# Fitting a two-helix minibinder to a bacterial cupin

The starting design is a 78-residue minibinder that lays two helices across the strands and neighbouring loops of a bacterial cupin domain-containing protein. All structures and binding outcomes here are computed, not measured.

Target: MKLASLTQTPVTTVSHNAHIRKQTLFAYGELPPLTNFSQATFPPGEIAYAHAHADMLEVFLIQSGDAVMTVDGVEHALLPGSCIAVEPGETHELRNASATDPLVVTYFGIQLFANAQRGAS

Starting design: MSEEEEEEEREEEEEYLMALLREKIDELIAVVEQFMEVARQPPGSEERERQLQYYQQRMARVMDQMLAIMWALQELQQ

The two are predicted to dock like this:
Amino acid sequence: MKLASLTQTPVTTVSHNAHIRKQTLFAYGELPPLTNFSQATFPPGEIAYAHAHADMLEVFLIQSGDAVMTVDGVEHALLPGSCIAVEPGETHELRNASATDPLVVTYFGIQLFANAQRGAS
Amino acid sequence: MSEEEEEEEREEEEEYLMALLREKIDELIAVVEQFMEVARQPPGSEERERQLQYYQQRMARVMDQMLAIMWALQELQQ
Repeated sequence: MKLASLTQTPVTTVSHNAHIRKQTLFAYGELPPLTNFSQATFPPGEIAYAHAHADMLEVFLIQSGDAVMTVDGVEHALLPGSCIAVEPGETHELRNASATDPLVVTYFGIQLFANAQRGAS
Repeated sequence: MSEEEEEEEREEEEEYLMALLREKIDELIAVVEQFMEVARQPPGSEERERQLQYYQQRMARVMDQMLAIMWALQELQQ
């Protein structure tokens, strides 16, 4: 197991919006059962456009800024300290609701197994 | 103190912090499961909404604690 830090982790971008900068602190396999542990910075007004993950639950923590998370068409206003969980298959879109300030979000994923999903129904 | 002794102490502190991080990950998973259990209940209850807010706050606190541990681990490498 290797230690990673924000200063040593390459800055990349979110695949559905190249203006959003992302640092993956812990990748798949480094902190099981987490699929990742990442931090993203959204410039003012930027959007991580709608997508869904078939087998992963994601949790987002707003570190700073103002966000709107849309989950299956329902908007949720999020402030610093807010957490939202997105279940597998839910279409979600995260938007920086500020015209002036960046949005910083910490997030992680948990890959769900069939037995855990059975309990959800 | 020799270089070997200094490295051993750093490795011991790193192991301690990694163990603490593991404990927080386990706590985070447990809180997420509790949150999802409440979230699956039918909406429209003040008690449900209060419990959702409670578990949201717990998730946020655990994630902040994990970040603090990660920063402490980073300091050991500097």

On the binder's first helix, Ile25, Leu28, Ile29 and Val32 cover target Leu31, Pro33, Leu34, Leu57, Phe108 and Ile110. On the second, Ala60 and Met63 meet target Leu61, while Met66, Leu67 and Met70 gather around target Phe37. Binder Arg22 and Gln56 hydrogen-bond to the target backbone. Each design is compared with the baseline, the best design so far.

## R40W and M66V

Problem: Does this design outperform the baseline?

Solution: No, predicted performance is on par, so the baseline stays. Binder position 40 makes no steady contact as arginine or tryptophan. The shorter Val66 still reaches target Phe37, although binder Met70 loses touch with that ring.

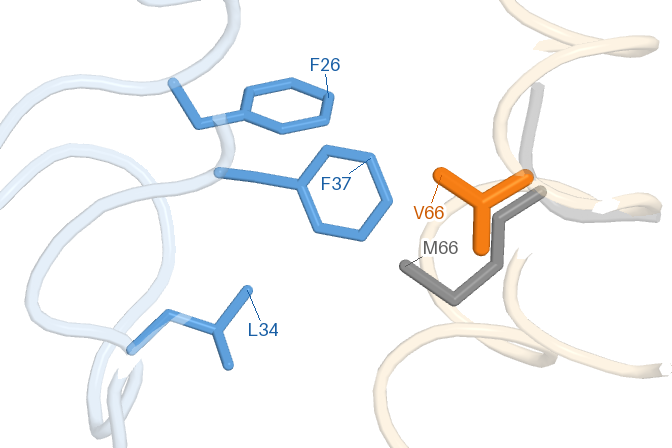
M66V near target Phe26, Leu34 and Phe37, with the old side chain gray, the new one orange and target residues blue. These views use one predicted model apiece and draw its polar contacts as dashes; the text counts only contacts that most of the models share.

## E14P and Q56D

Problem: After these replacements, does the binder attach better?

Solution: No, it is predicted to attach far less well, with no reliable pose. Binder Glu14 only grazes target Leu3, whereas Gln56 hydrogen-bonds to the backbone of target Cys83. Proline may disrupt the first helix, and aspartate lacks glutamine's hydrogen-bond donor.

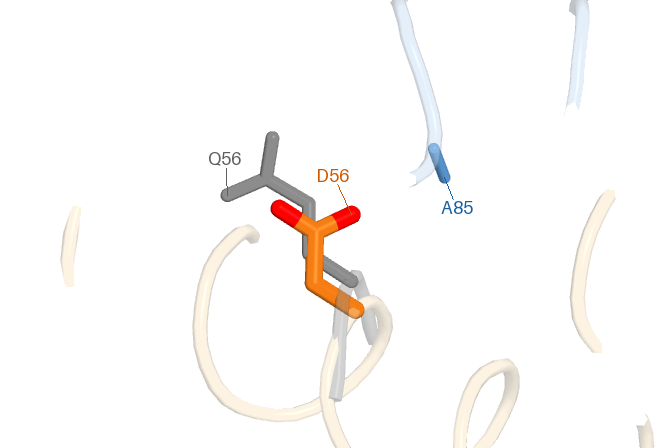
Q56D near target Ala85, with the old binder overlaid on the new pose.

## L28S and I29W

Problem: What is the binding outcome?

Solution: Predicted binding is severely impaired, and the binder's placement becomes uncertain. In the baseline, Leu28 rests on target Phe108, and Ile29 on target Pro33 and Ile110. Serine may leave a gap while tryptophan crowds its neighbours.

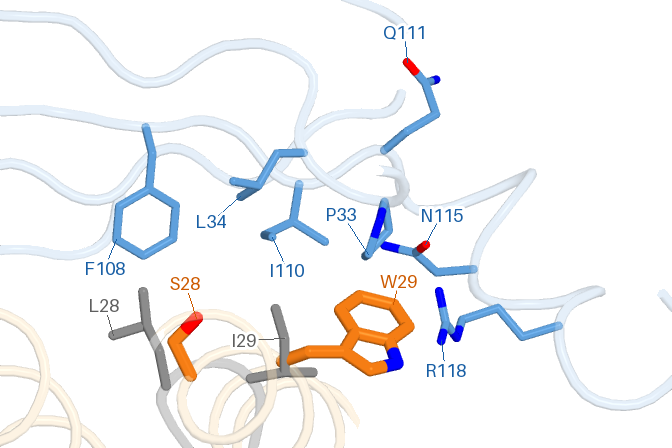
L28S and I29W near target Pro33, Leu34, Phe108 and Ile110.

## I25V

Problem: Is it fair to say that I25V outperforms the baseline?

Solution: Yes, it does in the prediction, and becomes the baseline. Binder Val25, one carbon smaller, keeps isoleucine's contacts with target Leu31 and Leu34. Farther along the helix, binder Arg40 gains a salt bridge to target Glu87, perhaps because the helix settles differently.

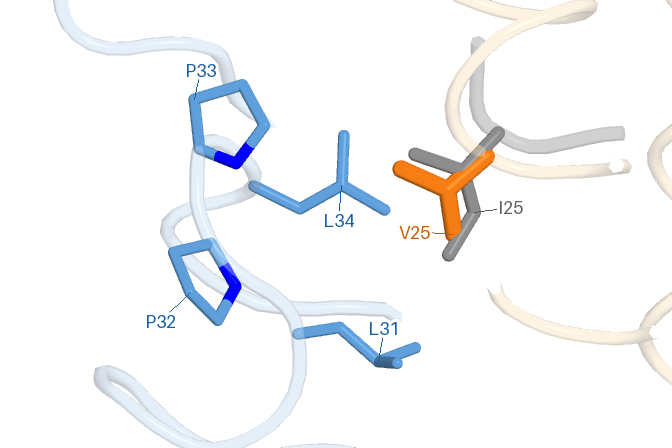
I25V beside target Leu31, Pro32, Pro33 and Leu34.

## A60F and M70I

Problem: Does the binder attach better with this pair?

Solution: Yes, it is predicted to attach better, and both replacements carry forward. Where binder Ala60 touches only target Leu61, Phe60 also reaches Ile62, Gln63, Gly81 and Ser82. Binder Ile70 keeps methionine's contacts with target Leu25, Phe26 and Phe37. The ring's wider coverage plausibly helps, but neither replacement is tested alone.

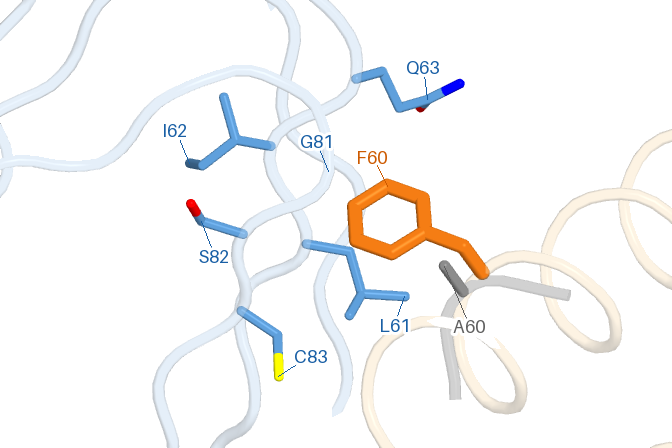
A60F with target Leu61, Ile62, Gln63, Gly81 and Ser82.

## F60S and M63L

Problem: How does binding fare?

Solution: Modelled binding is greatly impaired. Binder Ser60 merely brushes target Leu61 and Gly81, giving up the ring's broad footprint. Binder Leu63 keeps target Leu61 but trades Gln63 and Thr106 for Phe37 and Phe108. Lost packing at position 60 is a likely cause, though leucine may contribute.

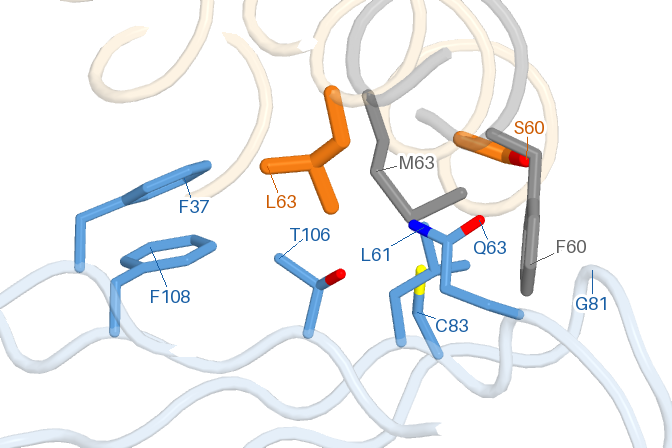
F60S and M63L near target Phe37, Leu61, Gly81 and Phe108.

## M59Y and Q77L

Problem: Does this pair outperform the baseline?

Solution: No, it is predicted to underperform by far, without a dependable pose. Binder Met59 lies against target Leu61 and Cys83, where a rigid tyrosine ring may not fit as flexible methionine does. Binder Gln77 has no steady contact to lose.

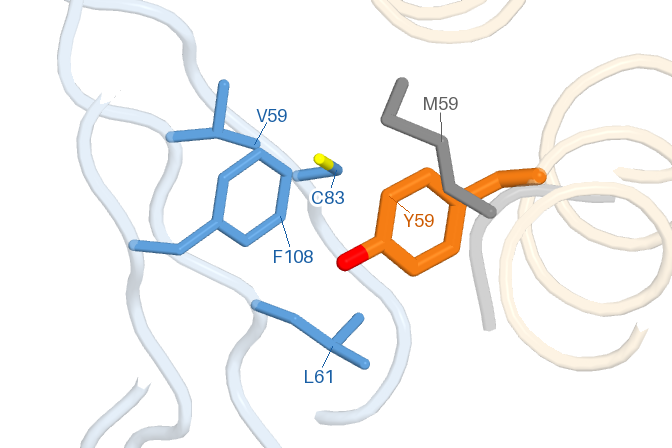
M59Y among target Val59, Leu61, Cys83 and Phe108.

## V32W and F35I

Problem: Does this design attach better than the baseline?

Solution: No, computed attachment is far poorer, and the pose is unresolved. Binder Val32 nestles among target Val59, Phe108 and Ile110, a space that may be too tight for tryptophan. Isoleucine could also forfeit binder Phe35's contact with target Cys83.

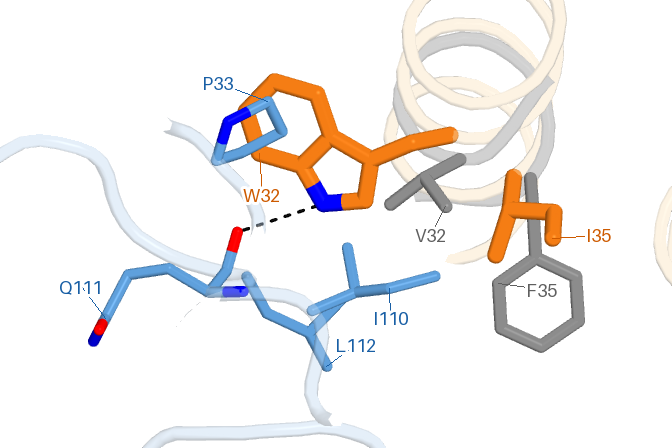
V32W and F35I near target Pro33, Ile110 and Leu112, with the old binder overlaid on the new pose.

## I29K and V32M

Problem: What happens to binding?

Solution: Predicted binding is heavily impaired, and no trustworthy pose emerges. Binder Ile29 and Val32 share the hydrophobic patch around target Ile110. Lysine brings a charge and methionine extra length, either of which might upset that fit.

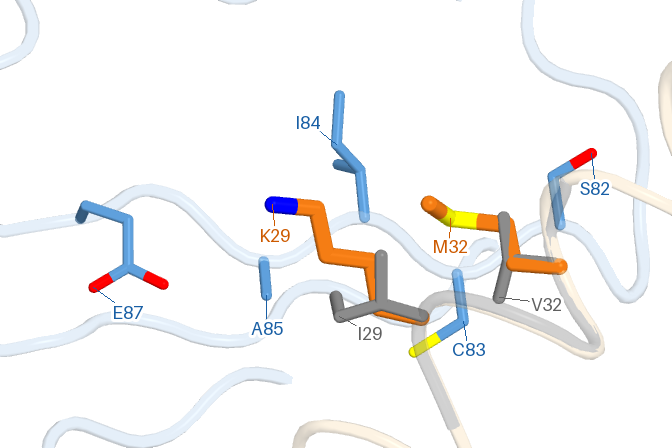
I29K and V32M near target Cys83, Ala85 and Glu87, with the old binder overlaid on the new pose.

## E14V and M36Q

Problem: Does this design outdo the baseline?

Solution: No, its modelled performance is far lower, and its placement is unclear. Binder Glu14 has no steady partner, but Met36 lies against target Leu57, Ala85 and Glu87. Polar glutamine may suit that partly hydrophobic site poorly, and valine may weaken the helix.

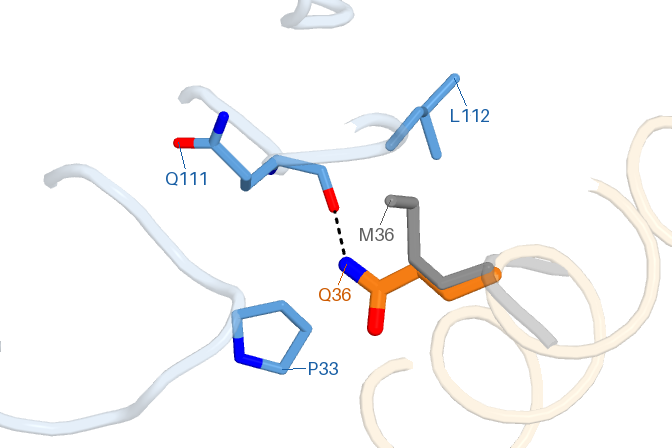
M36Q near target Pro33, Gln111 and Leu112, with the old binder overlaid on the new pose.

## L28R

Problem: After L28R, does the binder attach better?

Solution: No, it is expected to attach far less well, and finds no convincing pose. Binder Leu28 sits against target Phe108. This lone replacement suggests that the site cannot accommodate a long, charged side chain.

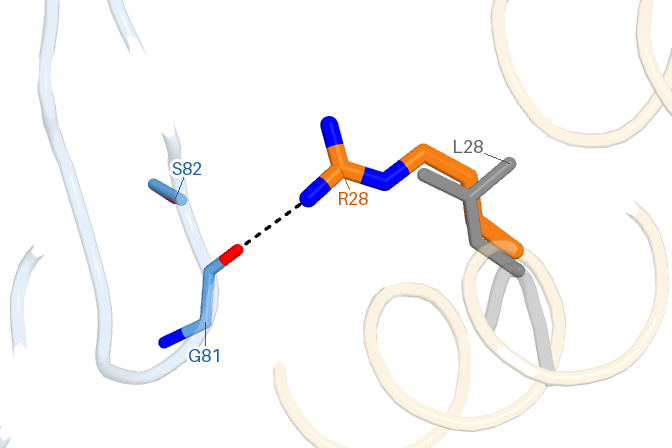
L28R near target Gly81 and Ser82, with the old binder overlaid on the new pose.

## I29R

Problem: How does I29R affect binding?

Solution: Computed binding is severely impaired, leaving the pose in doubt. Binder Ile29 touches target Pro33, Leu34 and Ile110. None of these can balance a charge, so burying arginine there is probably costly.

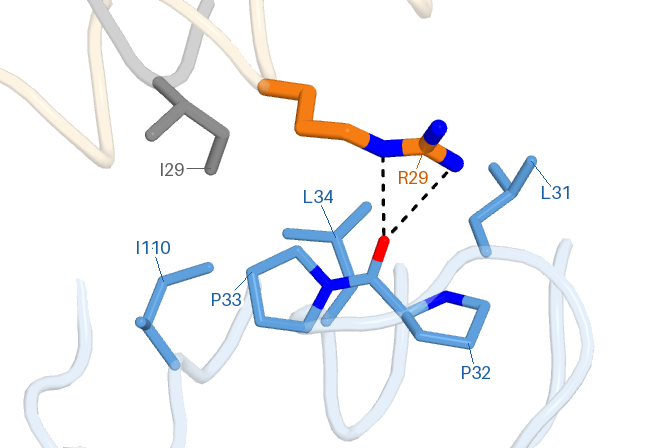
I29R beside target Leu31, Pro33, Leu34 and Ile110.

## I29R and F60Q

Problem: Does this combination outperform the baseline?

Solution: No, it falls far short in the prediction. The binder shifts, with Arg29 retaining only target Pro33 and Gln60 just skimming target Leu61 and Cys83. Since I29R alone is already very damaging, glutamine's share is unclear.

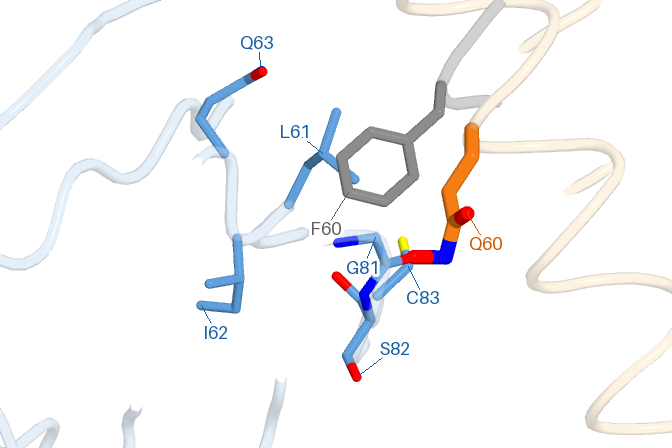
F60Q with target Leu61, Gln63, Gly81 and Cys83.

## R22F and L67H

Problem: Do these replacements help the binder attach?

Solution: No, predicted attachment is far weaker, with no settled pose. Phenylalanine cannot reproduce binder Arg22's hydrogen bond to the backbone of target Pro32. Histidine, more polar than binder Leu67, may also be a poorer partner for target Phe37.

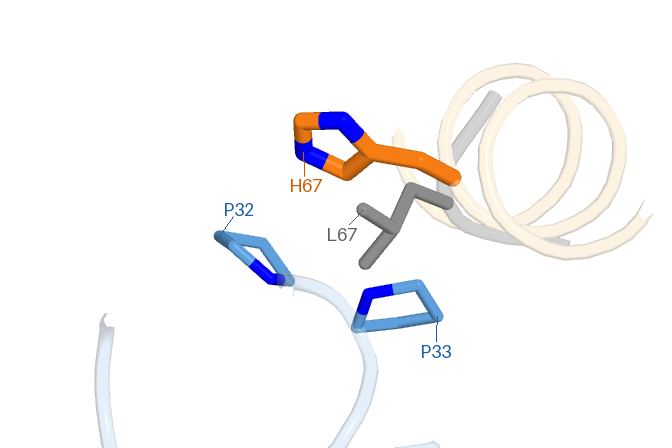
L67H near target Pro32 and Pro33, with the old binder overlaid on the new pose.

## I29V and F60D

Problem: What is this pair's effect on binding?

Solution: Modelled binding is greatly impaired, and the binder cannot be placed reliably. Valine trims binder Ile29 where it meets target Pro33, Leu34 and Ile110. Aspartate swaps the ring covering target Leu61 for a small, charged group, plausibly the greater disturbance.

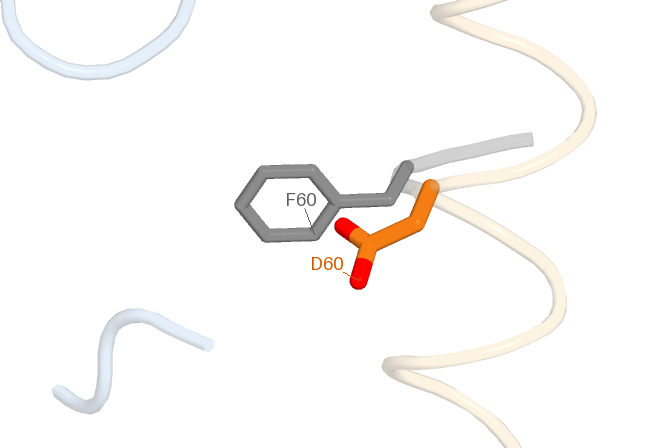
F60D, with the old binder overlaid on the new pose and no target residue near enough to draw.

## E46P and M63T

Problem: Is it fair to say that this design outperforms the baseline?

Solution: Yes, it is predicted to, and both replacements join the baseline. Binder Thr63 keeps target Leu61 and exchanges Gln63 and Thr106 for Phe37, while binder Leu73 regains target Leu3. Binder position 46 makes no steady contact before or after. Proline early in the second helix might steady the fold, or compact threonine might fit better, but the contacts do not settle which matters.

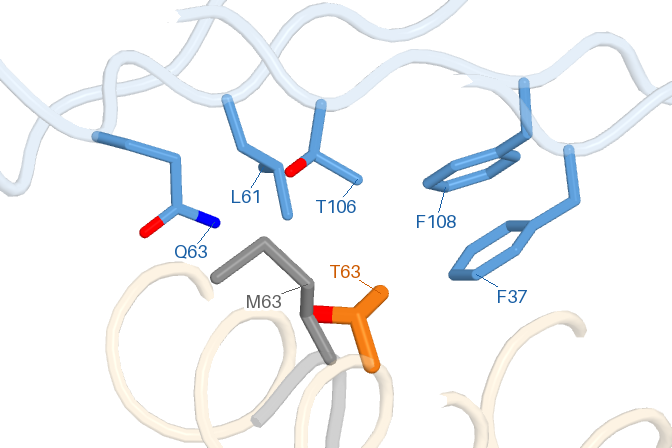
M63T among target Phe37, Leu61, Gln63, Thr106 and Phe108.

## L28V and M36D

Problem: Does the binder now attach better than before?

Solution: No, it is predicted to attach less well. Binder Val28 still touches target Phe108, but Asp36 loses methionine's packing and sits near target Glu87, where the like charges probably repel. Binder Gln56 also loses its hydrogen bond to the backbone of target Gly81. New contacts with target Cys83 and Thr7 apparently do not compensate.

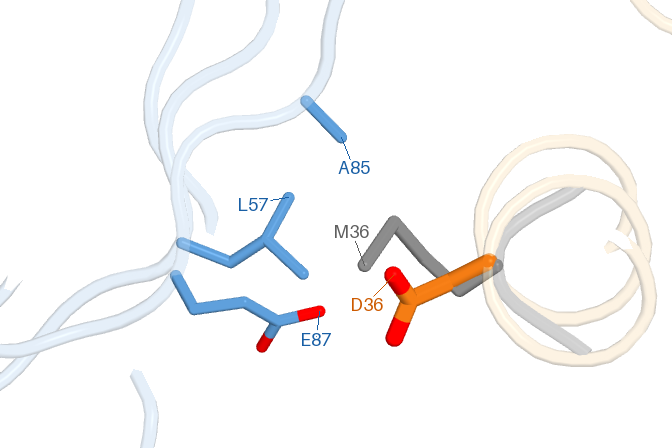
M36D beside target Leu57, Ala85 and Glu87.

## What this target wants

The best design carries I25V, E46P, A60F, M63T and M70I. It has a confidently modelled interface and is predicted to bind far better than the start.

Final design: MSEEEEEEEREEEEEYLMALLREKVDELIAVVEQFMEVARQPPGSPERERQLQYYQQRMFRVTDQMLAIIWALQELQQ

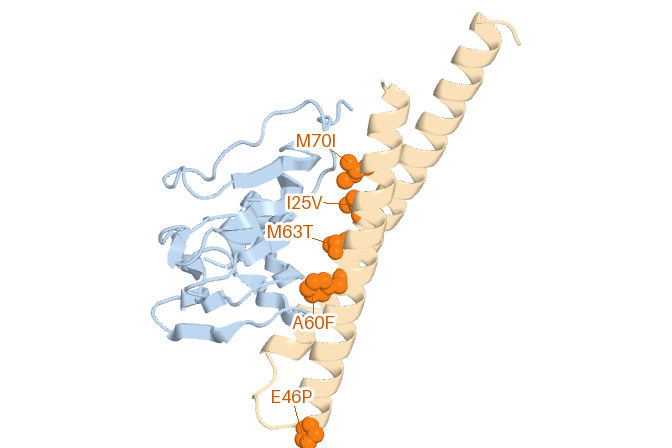
The whole final complex, with the target pale blue, the binder pale orange and the side chains that differ from the start as orange spheres.

On the binder's first helix, the predictions favor modestly sized hydrophobic side chains: Val25, Leu28, Ile29 and Val32 against the target's Leu31–Leu34 loop, Phe108 and Ile110. Binder Phe35 and Met36 extend this face to target Cys83, Leu57 and Ala85.

On the second helix, they favor aromatic Phe60 over target Leu61 and its neighbours, flexible Met59 at target Cys83, and compact Thr63 with hydrophobic Met66, Leu67 and Ile70 around target Phe37. Polar contacts frame this core: binder Arg22, Gln56 and Gln74 hydrogen-bond to the target backbone, and binder Arg40 pairs with target Glu87.

The predictions argue most directly against arginine at binder positions 28 and 29. With less certainty, because the replacements come in pairs, they also disfavor extra bulk at 29, 32 or 59, polar or acidic side chains at 36 or 60, and losing the hydrogen-bond donors at 22 and 56.